The target is a carboxymuconolactone decarboxylase family protein from Actinomyces.

Target sequence: MTSINLFTQHSGSLSSLKALTSQVDTAFQAAGLSERLAELINVRVSQINGCAFCLRTHVEAALKAGEQPERLTVLAAWWETQYFDAQERAALGLAEQVTRLGVPEDRSWDDGSLTSEQVGAVVWAATVIGAWNRVVLSSHPKVGPQA

Starting binder sequence: SYANMSPEELEEEIEKLKKETQKVYEDYNQPSDDFMKAAKNDPSATDEEIFAVFEKYLEGRKIFKKIYRRLLEAKKALKEKQ

In silico complex, binder last:
Amino acid sequence: MTSINLFTQHSGSLSSLKALTSQVDTAFQAAGLSERLAELINVRVSQINGCAFCLRTHVEAALKAGEQPERLTVLAAWWETQYFDAQERAALGLAEQVTRLGVPEDRSWDDGSLTSEQVGAVVWAATVIGAWNRVVLSSHPKVGPQA
Amino acid sequence: SYANMSPEELEEEIEKLKKETQKVYEDYNQPSDDFMKAAKNDPSATDEEIFAVFEKYLEGRKIFKKIYRRLLEAKKALKEKQ
């Protein structure tokens, strides 16, 4: 069985992904989007892609950024709730569209709640967390109760 | 707060914040990159160690984002005084 850890076996690619992440983080902030929204996207995409390591990491980061546990509890079904405002719903819908490749385009997120610059920032944020999800999942970290 | 700073004070603050982002890279990103490169050929490096080092990079990323937000605020304040 082939076993690989992408963090060491392809460290140059990892370094490049970190550099891309920094560019995306700065563009997100420059577009006027909050750290809470960034972590909401990270958590939601990690839920869709099933990355437990990333999910735990970003839930912790969301809470430290002021996110409420009640909102995180229902995030996986955000469209069925009234917990998320228009900007958050547009960003979440767009992030899901970006993440679920191979499905028909659904532009219901495009309701005017995001500027063109913000749309691009959300697309790139979803792309980057999706890349991290894939790198981490392919490296198979253990994720269990911490001491 | 930045609203009370002169343009010269804001320019100094902006340069200070830029240096702080470079220091975060040097303290968090560079050591993580160095560890991952060295660990490729180190059979004693465990997955637990590798992911612990990755978590340190994540800590640095959080710090960088906080500094960068202040940088954007300082730049906005300077622009409003020009």

All structures and effects described here are computational predictions, and none has been measured by experiment.

## Step 1: Leu58 and Arg61

Introduced into the starting binder, the first incumbent, L58Y/R61G produces a large predicted loss in binding, and the pair is dropped. Both positions lie on the binder's second helix, where Leu58 grazes target Phe53 and Thr57, while Arg61 rests against target Thr21 and forms a salt bridge with Asp25. The variant cannot be placed reliably on the target. Glycine removes the bridging charge and tends to destabilize helices, but tyrosine may share the blame.

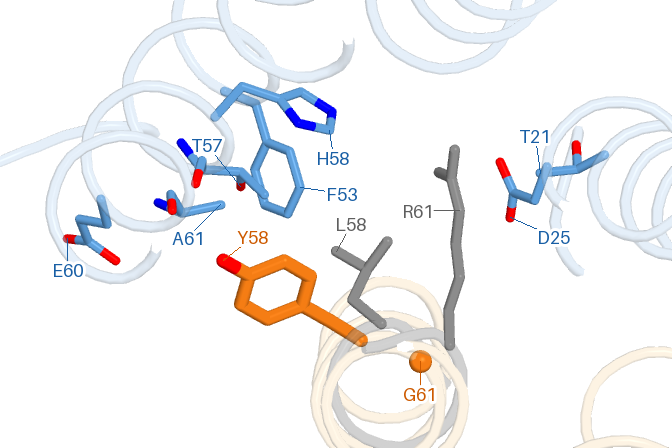
L58Y/R61G is laid onto the incumbent's pose near target Thr21, Asp25, Phe53 and Thr57, with old side chains gray, new ones orange and target residues blue. In every panel, a dashed line is a polar contact in that particular model; the description keeps to bonds found in a majority of the models.

## Step 2: Asp47 and Leu58

For the D47T/L58T variant, the predicted verdict is a severely impaired binder, and the incumbent stands. Binder Asp47, on the second helix, hydrogen-bonds to Asn5 in a target loop. Again no dependable pose emerges. Threonine branches close to the backbone and suits helices less well than leucine, which could matter at position 58.

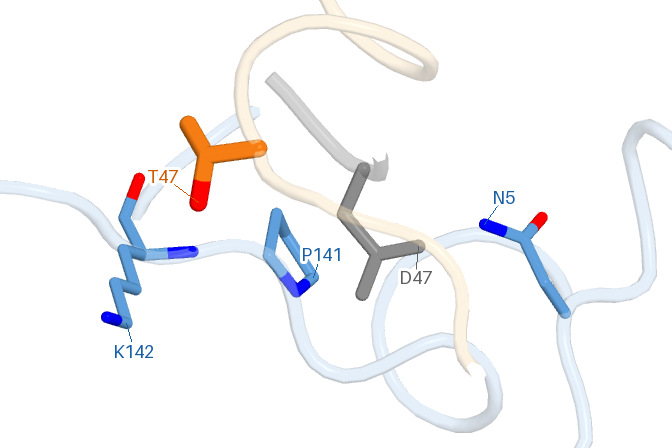
D47T is laid onto the incumbent's pose near target Asn5 and Pro141.

## Step 3: Ala39 and Tyr68

With A39Q/Y68R, predicted binding comes out far weaker than for the incumbent, and neither replacement is kept. On the binder's first helix, Gln39 leans on target Thr8, which alanine only brushes. Arg68 retains the tyrosine's contacts with target Thr26 and Gln29 and adds a hydrogen bond to Thr26. However, binder Phe64 loses Thr26 and binder Arg69 loses its backbone hydrogen bond with Gln29, so the local gains may come at the neighbors' expense.

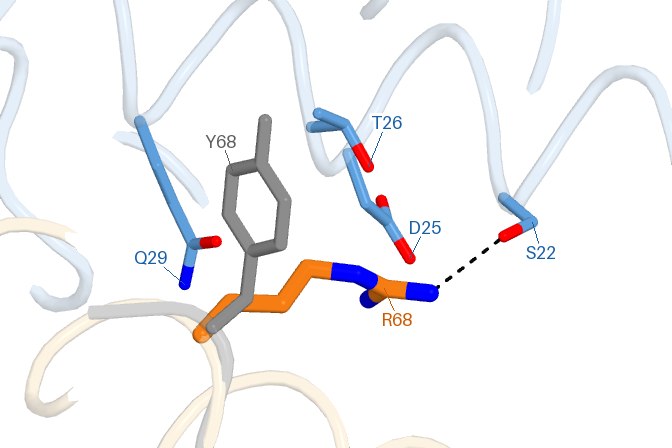
Y68R is shown beside target Thr26 and Gln29.

## Step 4: Lys40 and Ile50

Carrying K40T/I50V, the binder is predicted to bind far worse than the incumbent, which remains in place. Thr40 touches target Thr8 as lysine does. Binder Ile50 spans target Asn5, Phe7 and Thr8, whereas the smaller valine reaches only Thr8 here. Binder Glu55 also leaves target Phe53, and Arg69 trades its backbone hydrogen bond with target Gln29 for simple packing. Poorer coverage of the target's aromatic rings may contribute, but neither replacement is tested alone.

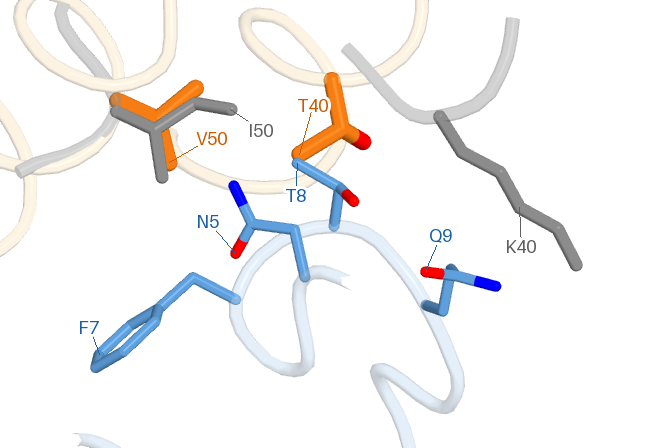
K40T/I50V is shown with target Asn5, Phe7, Thr8 and Gln9.

## Step 5: Phe54 and Lys76

Introduced into the incumbent, F54H/K76R produces a predicted gain in binding, and the variant becomes the new incumbent. Binder His54 sits against target Phe7, Phe53 and Trp132 just as phenylalanine does, preserving a flat ring in this aromatic cluster. Toward the end of the second helix, Lys76 has no lasting partner, but Arg76 hydrogen-bonds to the backbone of target Ala30. Binder Leu72 also gains Ala30, although Glu55 loses target Phe53. Better anchoring of this helix end is plausible, though the credit cannot be divided.

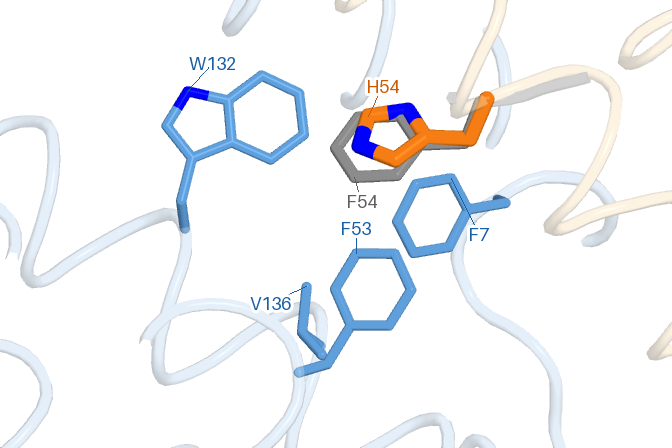
F54H is shown among target Phe7, Phe53 and Trp132.

## Step 6: Tyr57 and Arg61

The Y57W/R61Y variant is predicted to be a greatly impaired binder and is set aside. Binder Tyr57 touches both Lys18 and Trp132 of the target, while tryptophan keeps only Lys18. Tyr61 lies along target Thr21, Ser22 and Asp25, hydrogen-bonding to Asp25 and the Thr21 backbone, but cannot reproduce arginine's salt bridge. Binder Ser32, Lys65 and Arg76 also lose hydrogen bonds, suggesting that the bulky rings disturb the wider fit.

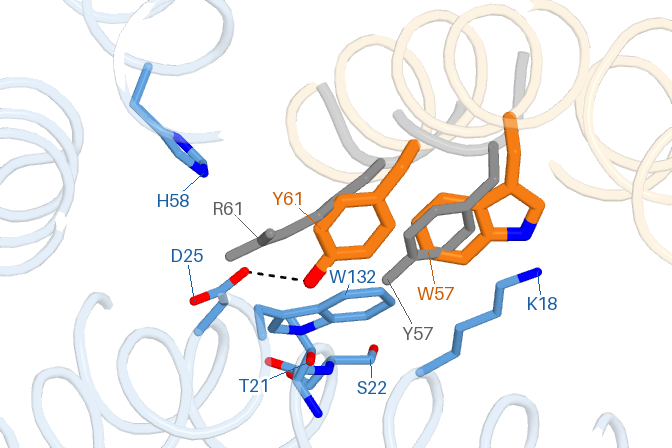
Y57W/R61Y is shown with target Lys18, Thr21, Asp25 and Trp132.

## Step 7: Ser32 and Lys65

With S32E/K65H, modelled binding comes out much weaker, and the incumbent is retained. Binder Glu32 turns serine's hydrogen bond with target Lys18 into a salt bridge, and binder Asn29 gains hydrogen bonds there too. His65 hydrogen-bonds to target Asp25 but gives up lysine's salt bridges with Glu35 and Glu39 and its backbone hydrogen bond with Gln29. A short, mostly neutral histidine probably serves this acidic patch poorly.

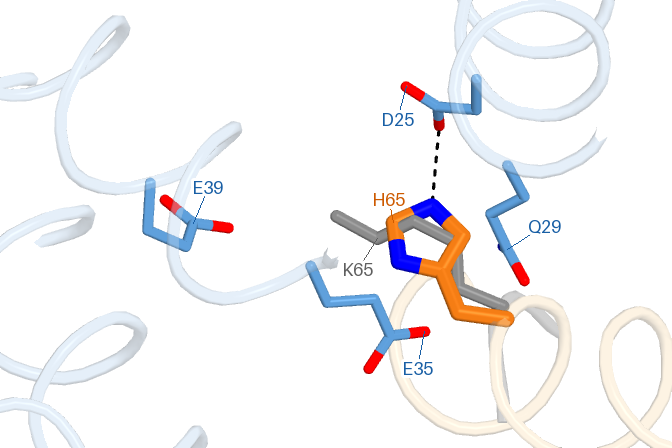
K65H is shown with target Asp25, Gln29, Glu35 and Glu39.

## Step 8: Phe51 and Arg61

Carrying F51W/R61H, the binder is expected to bind much worse than the incumbent, so the pair is discarded. Binder Trp51 keeps phenylalanine's contacts with target Phe7, Phe53 and Pro141 and extends to Val136 and Ser139. Yet its neighbors Asp47 and Ile50 lose target Asn5 and Phe7, respectively, which hints at crowding. His61 offers target Asp25 a hydrogen bond in place of the salt bridge, another likely cost.

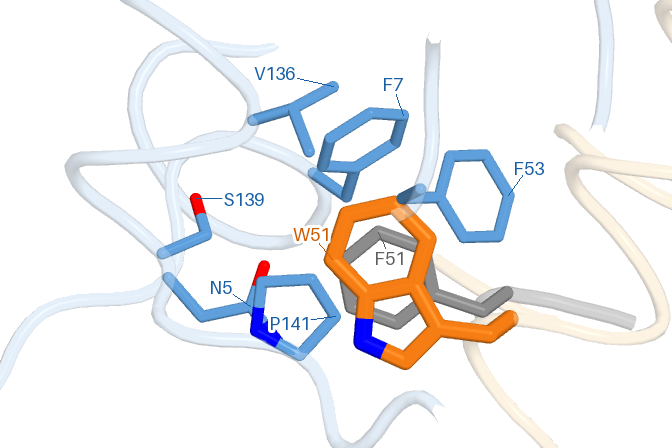
F51W is shown with target Phe7, Phe53, Val136, Ser139 and Pro141.

## Step 9: Ile50 and Tyr57

Introduced into the incumbent, I50N/Y57Q produces a large computed loss in binding and is not adopted. The variant has no well-defined placement. Polar amides replace the binder side chains that cover target Phe7 and Trp132, and are presumably poor partners for those nonpolar surfaces.

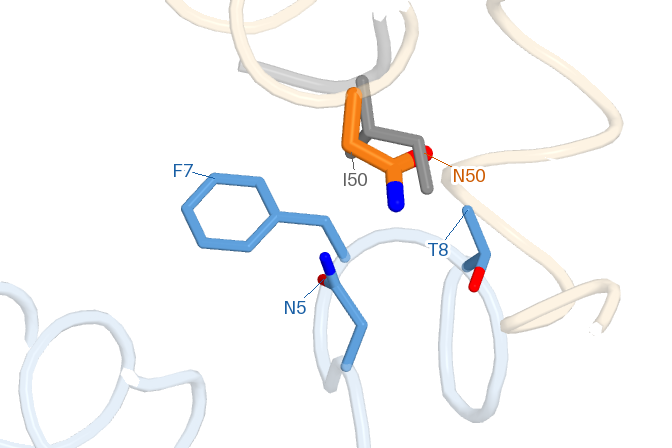
I50N is laid onto the incumbent's pose near target Asn5, Phe7 and Thr8.

## Step 10: Ile50 and Tyr68

For I50V/Y68N, the predicted verdict is an improved binder, which takes over as the incumbent. Binder Val50 gives up target Asn5 but this time holds both Phe7 and Thr8. Asn68 replaces tyrosine's packing against target Thr26 with hydrogen bonds to Thr26 and Gln29, a natural role for a small amide on a polar surface. Binder Arg69 loses its backbone hydrogen bond with Gln29 but gains a salt bridge with target Glu35, and binder Leu72 reaches Thr26 as Phe64 leaves it. Since I50V also appears in the loss at step 4, its effect may depend on the accompanying changes.

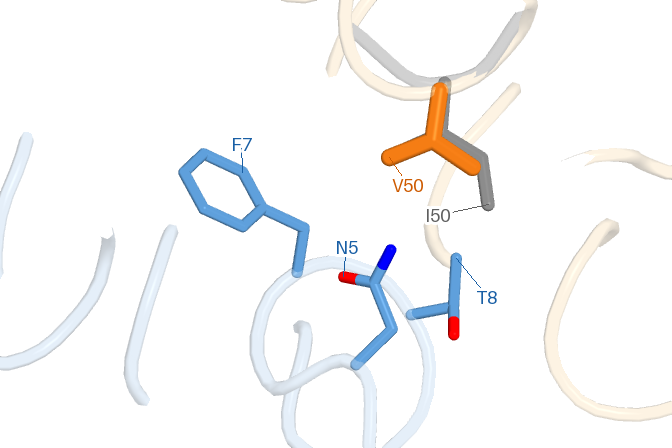
I50V is shown with target Asn5, Phe7 and Thr8.

## Step 11: Asp47 and Phe51

With D47N/F51M, predicted binding comes out about equal to that of the incumbent, which stays. Binder Asn47 preserves the hydrogen bond to target Asn5, so a charge seems unnecessary there. Met51 meets target Phe7, Phe53 and Pro141 as phenylalanine does, suggesting that a flexible hydrophobic chain can stand in for the ring.

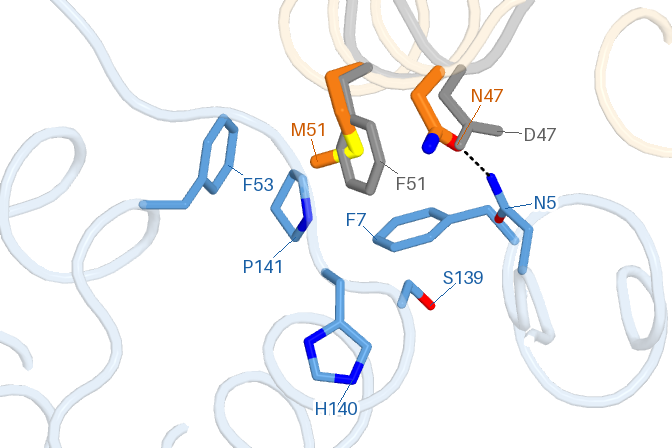
D47N/F51M is shown with target Asn5, Phe7, Phe53 and Pro141.

## Step 12: Lys65 and Leu72

Carrying K65S/L72M, the binder is predicted to bind far worse than the incumbent, and both replacements are dropped. Binder Ser65 hydrogen-bonds to target Gln29 but loses Asp25 and the salt bridges with Glu35 and Glu39. Met72 keeps target Gln29 and Ala30 while losing Thr26. As in step 7, leaving the glutamates without lysine is a likely cause.

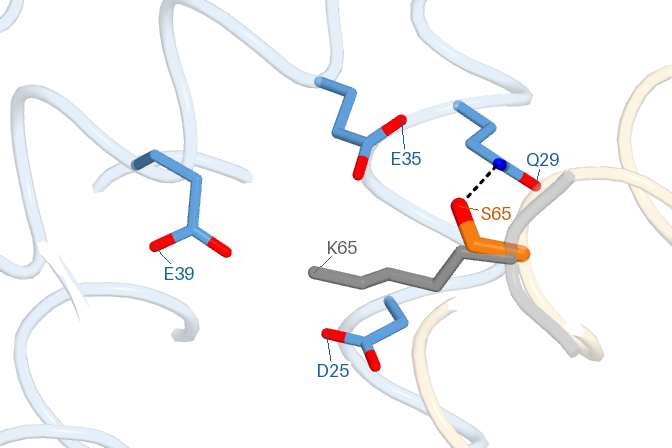
K65S is shown with target Asp25, Gln29, Glu35 and Glu39.

## Step 13: Lys37 and Lys40

Introduced into the incumbent, K37E/K40G produces no net change in predicted binding and is not carried forward. Binder residue 37 only skims target Ser11, whatever its charge. Gly40 loses the packing and backbone hydrogen bond that lysine now makes with target Gln9 and merely brushes Thr8, while binder Asp33 gains a hydrogen bond to target Ser15. This part of the first helix appears tolerant, unless the changes offset each other.

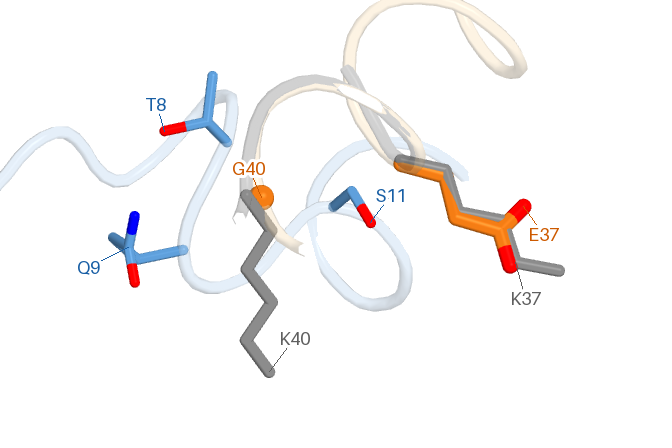
K37E/K40G is shown with target Thr8, Gln9 and Ser11.

## Step 14: Tyr57 and Lys62

The computed verdict on Y57N/K62N is a badly impaired binder, leaving the incumbent unchanged. Binder Asn62 removes a positive charge from beside target Lys64, which should help, but finds no steady partner. Asn57 retains target Lys18 and, like tryptophan in step 6, loses Trp132. That missing aromatic contact is the more plausible cause.

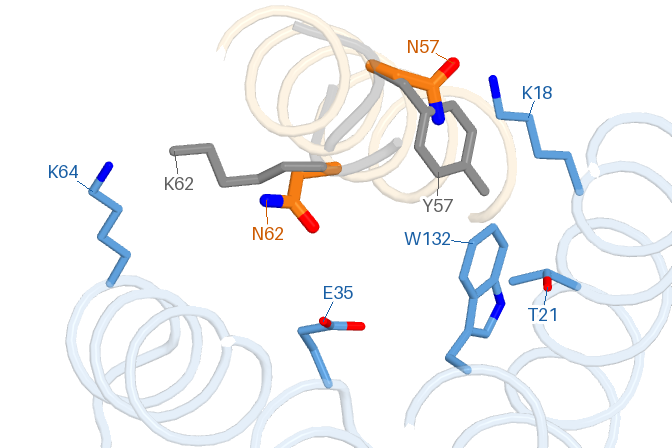
Y57N/K62N is shown with target Lys18, Lys64 and Trp132.

## Step 15: Phe51 and Leu72

With F51E/L72Y, predicted binding comes out far weaker than for the incumbent, and the pair is rejected. No trustworthy pose is found. Binder Glu51 would put a charge against nonpolar target Phe7, Phe53 and Pro141, and Tyr72 would need more room than leucine beside target Thr26, Gln29 and Ala30. Either could be disruptive.

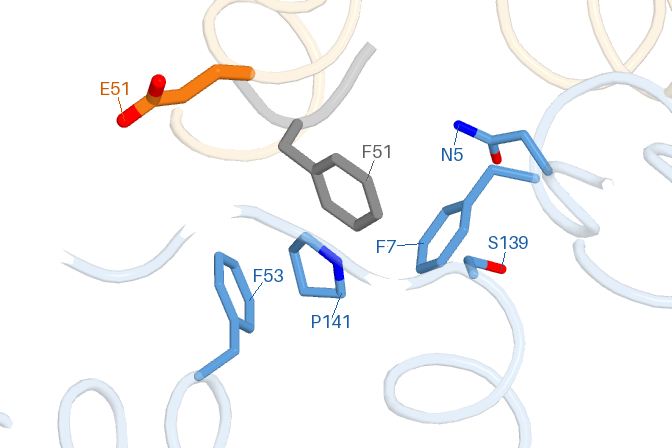
F51E is laid onto the incumbent's pose near target Phe7, Phe53 and Pro141.

## Step 16: Ser32 and Leu72

Carrying S32N/L72Y, the binder is again predicted to bind far worse, and the incumbent holds. Its placement is uncertain, so it is unknown whether binder Asn32 keeps serine's hydrogen bond to target Lys18. The recurrence of this result with Tyr72 casts suspicion on the large ring, without isolating it.

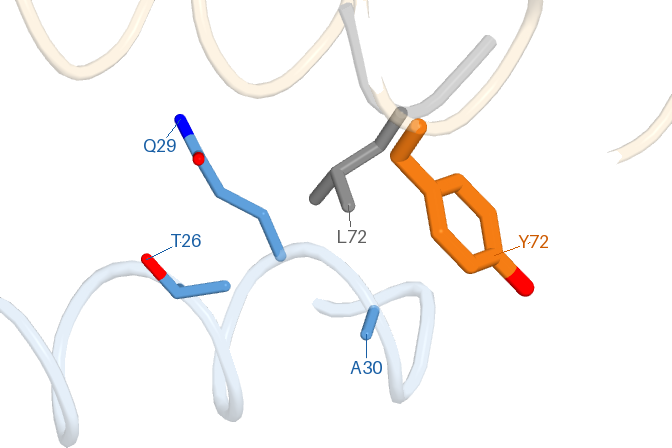
L72Y is shown near target Thr26, Gln29 and Ala30.

## Step 17: Val50 and Lys65

Introduced into the incumbent, V50T/K65Y produces a predicted loss in binding and is not kept. Binder Thr50 stays on target Phe7 and hydrogen-bonds to Asn5, but leaves Thr8. Tyr65 lies against target Asp25, Gln29 and Glu35 and keeps the backbone hydrogen bond, yet lysine's salt bridges vanish, as does the one from binder Arg69 to Glu35. The retained packing may explain why this loss is milder than those involving histidine or serine at position 65.

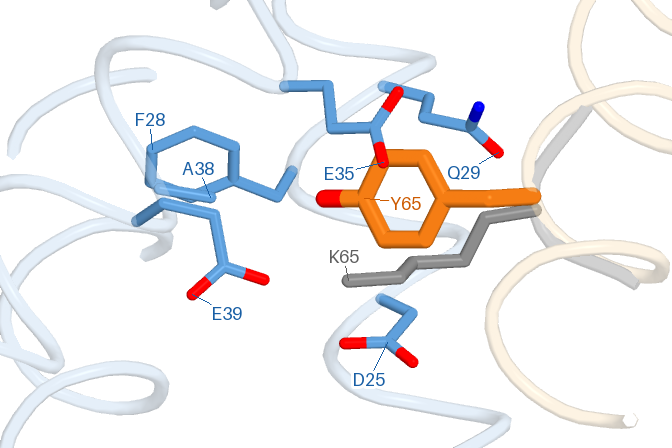
K65Y is shown with target Asp25, Gln29, Glu35 and Glu39.

## What the predictions favor

The best design is the incumbent from step 10, carrying I50V/F54H/Y68N/K76R. It has a confidently modelled interface and is predicted to bind far better than the starting binder.

Final binder sequence: SYANMSPEELEEEIEKLKKETQKVYEDYNQPSDDFMKAAKNDPSATDEEVFAVHEKYLEGRKIFKKINRRLLEAKRALKEKQ

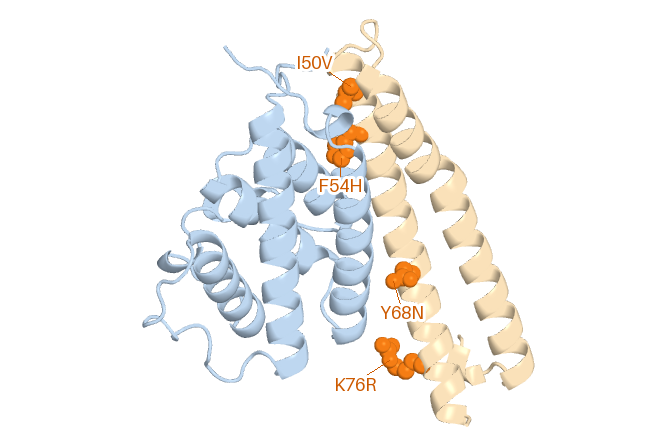
The final complex shows the target in pale blue, the binder in pale orange and the side chains that differ from the start as orange spheres.

Because replacements come in pairs, preferences at single positions are inferences. Against target Phe7, Phe53, Trp132 and Pro141, the predictions favor a binder with a branched hydrophobic residue at 50, phenylalanine or methionine at 51, a ring such as histidine at 54 and tyrosine at 57. Against the acidic residues, they favor long positive side chains: Arg61 for target Asp25, Lys65 for Glu35 and Glu39, and Arg69 for Glu35.

Asparagine at binder position 68 and leucine at 72 suit the surface formed by target Thr26, Gln29 and Ala30. Arg76 arrives with a predicted gain, although its hydrogen bond is not a steady feature of the final interface. Binder Ser32 and Asp33 hold target Lys18, and either aspartate or asparagine at 47 serves target Asn5.

The predictions argue against neutralizing binder positions 61 or 65, losing the contact between Tyr57 and target Trp132, placing a charge at 51, and forcing larger rings into 51, 57 or 72. In these models, added contacts seldom make up for a lost salt bridge or a displaced neighbor.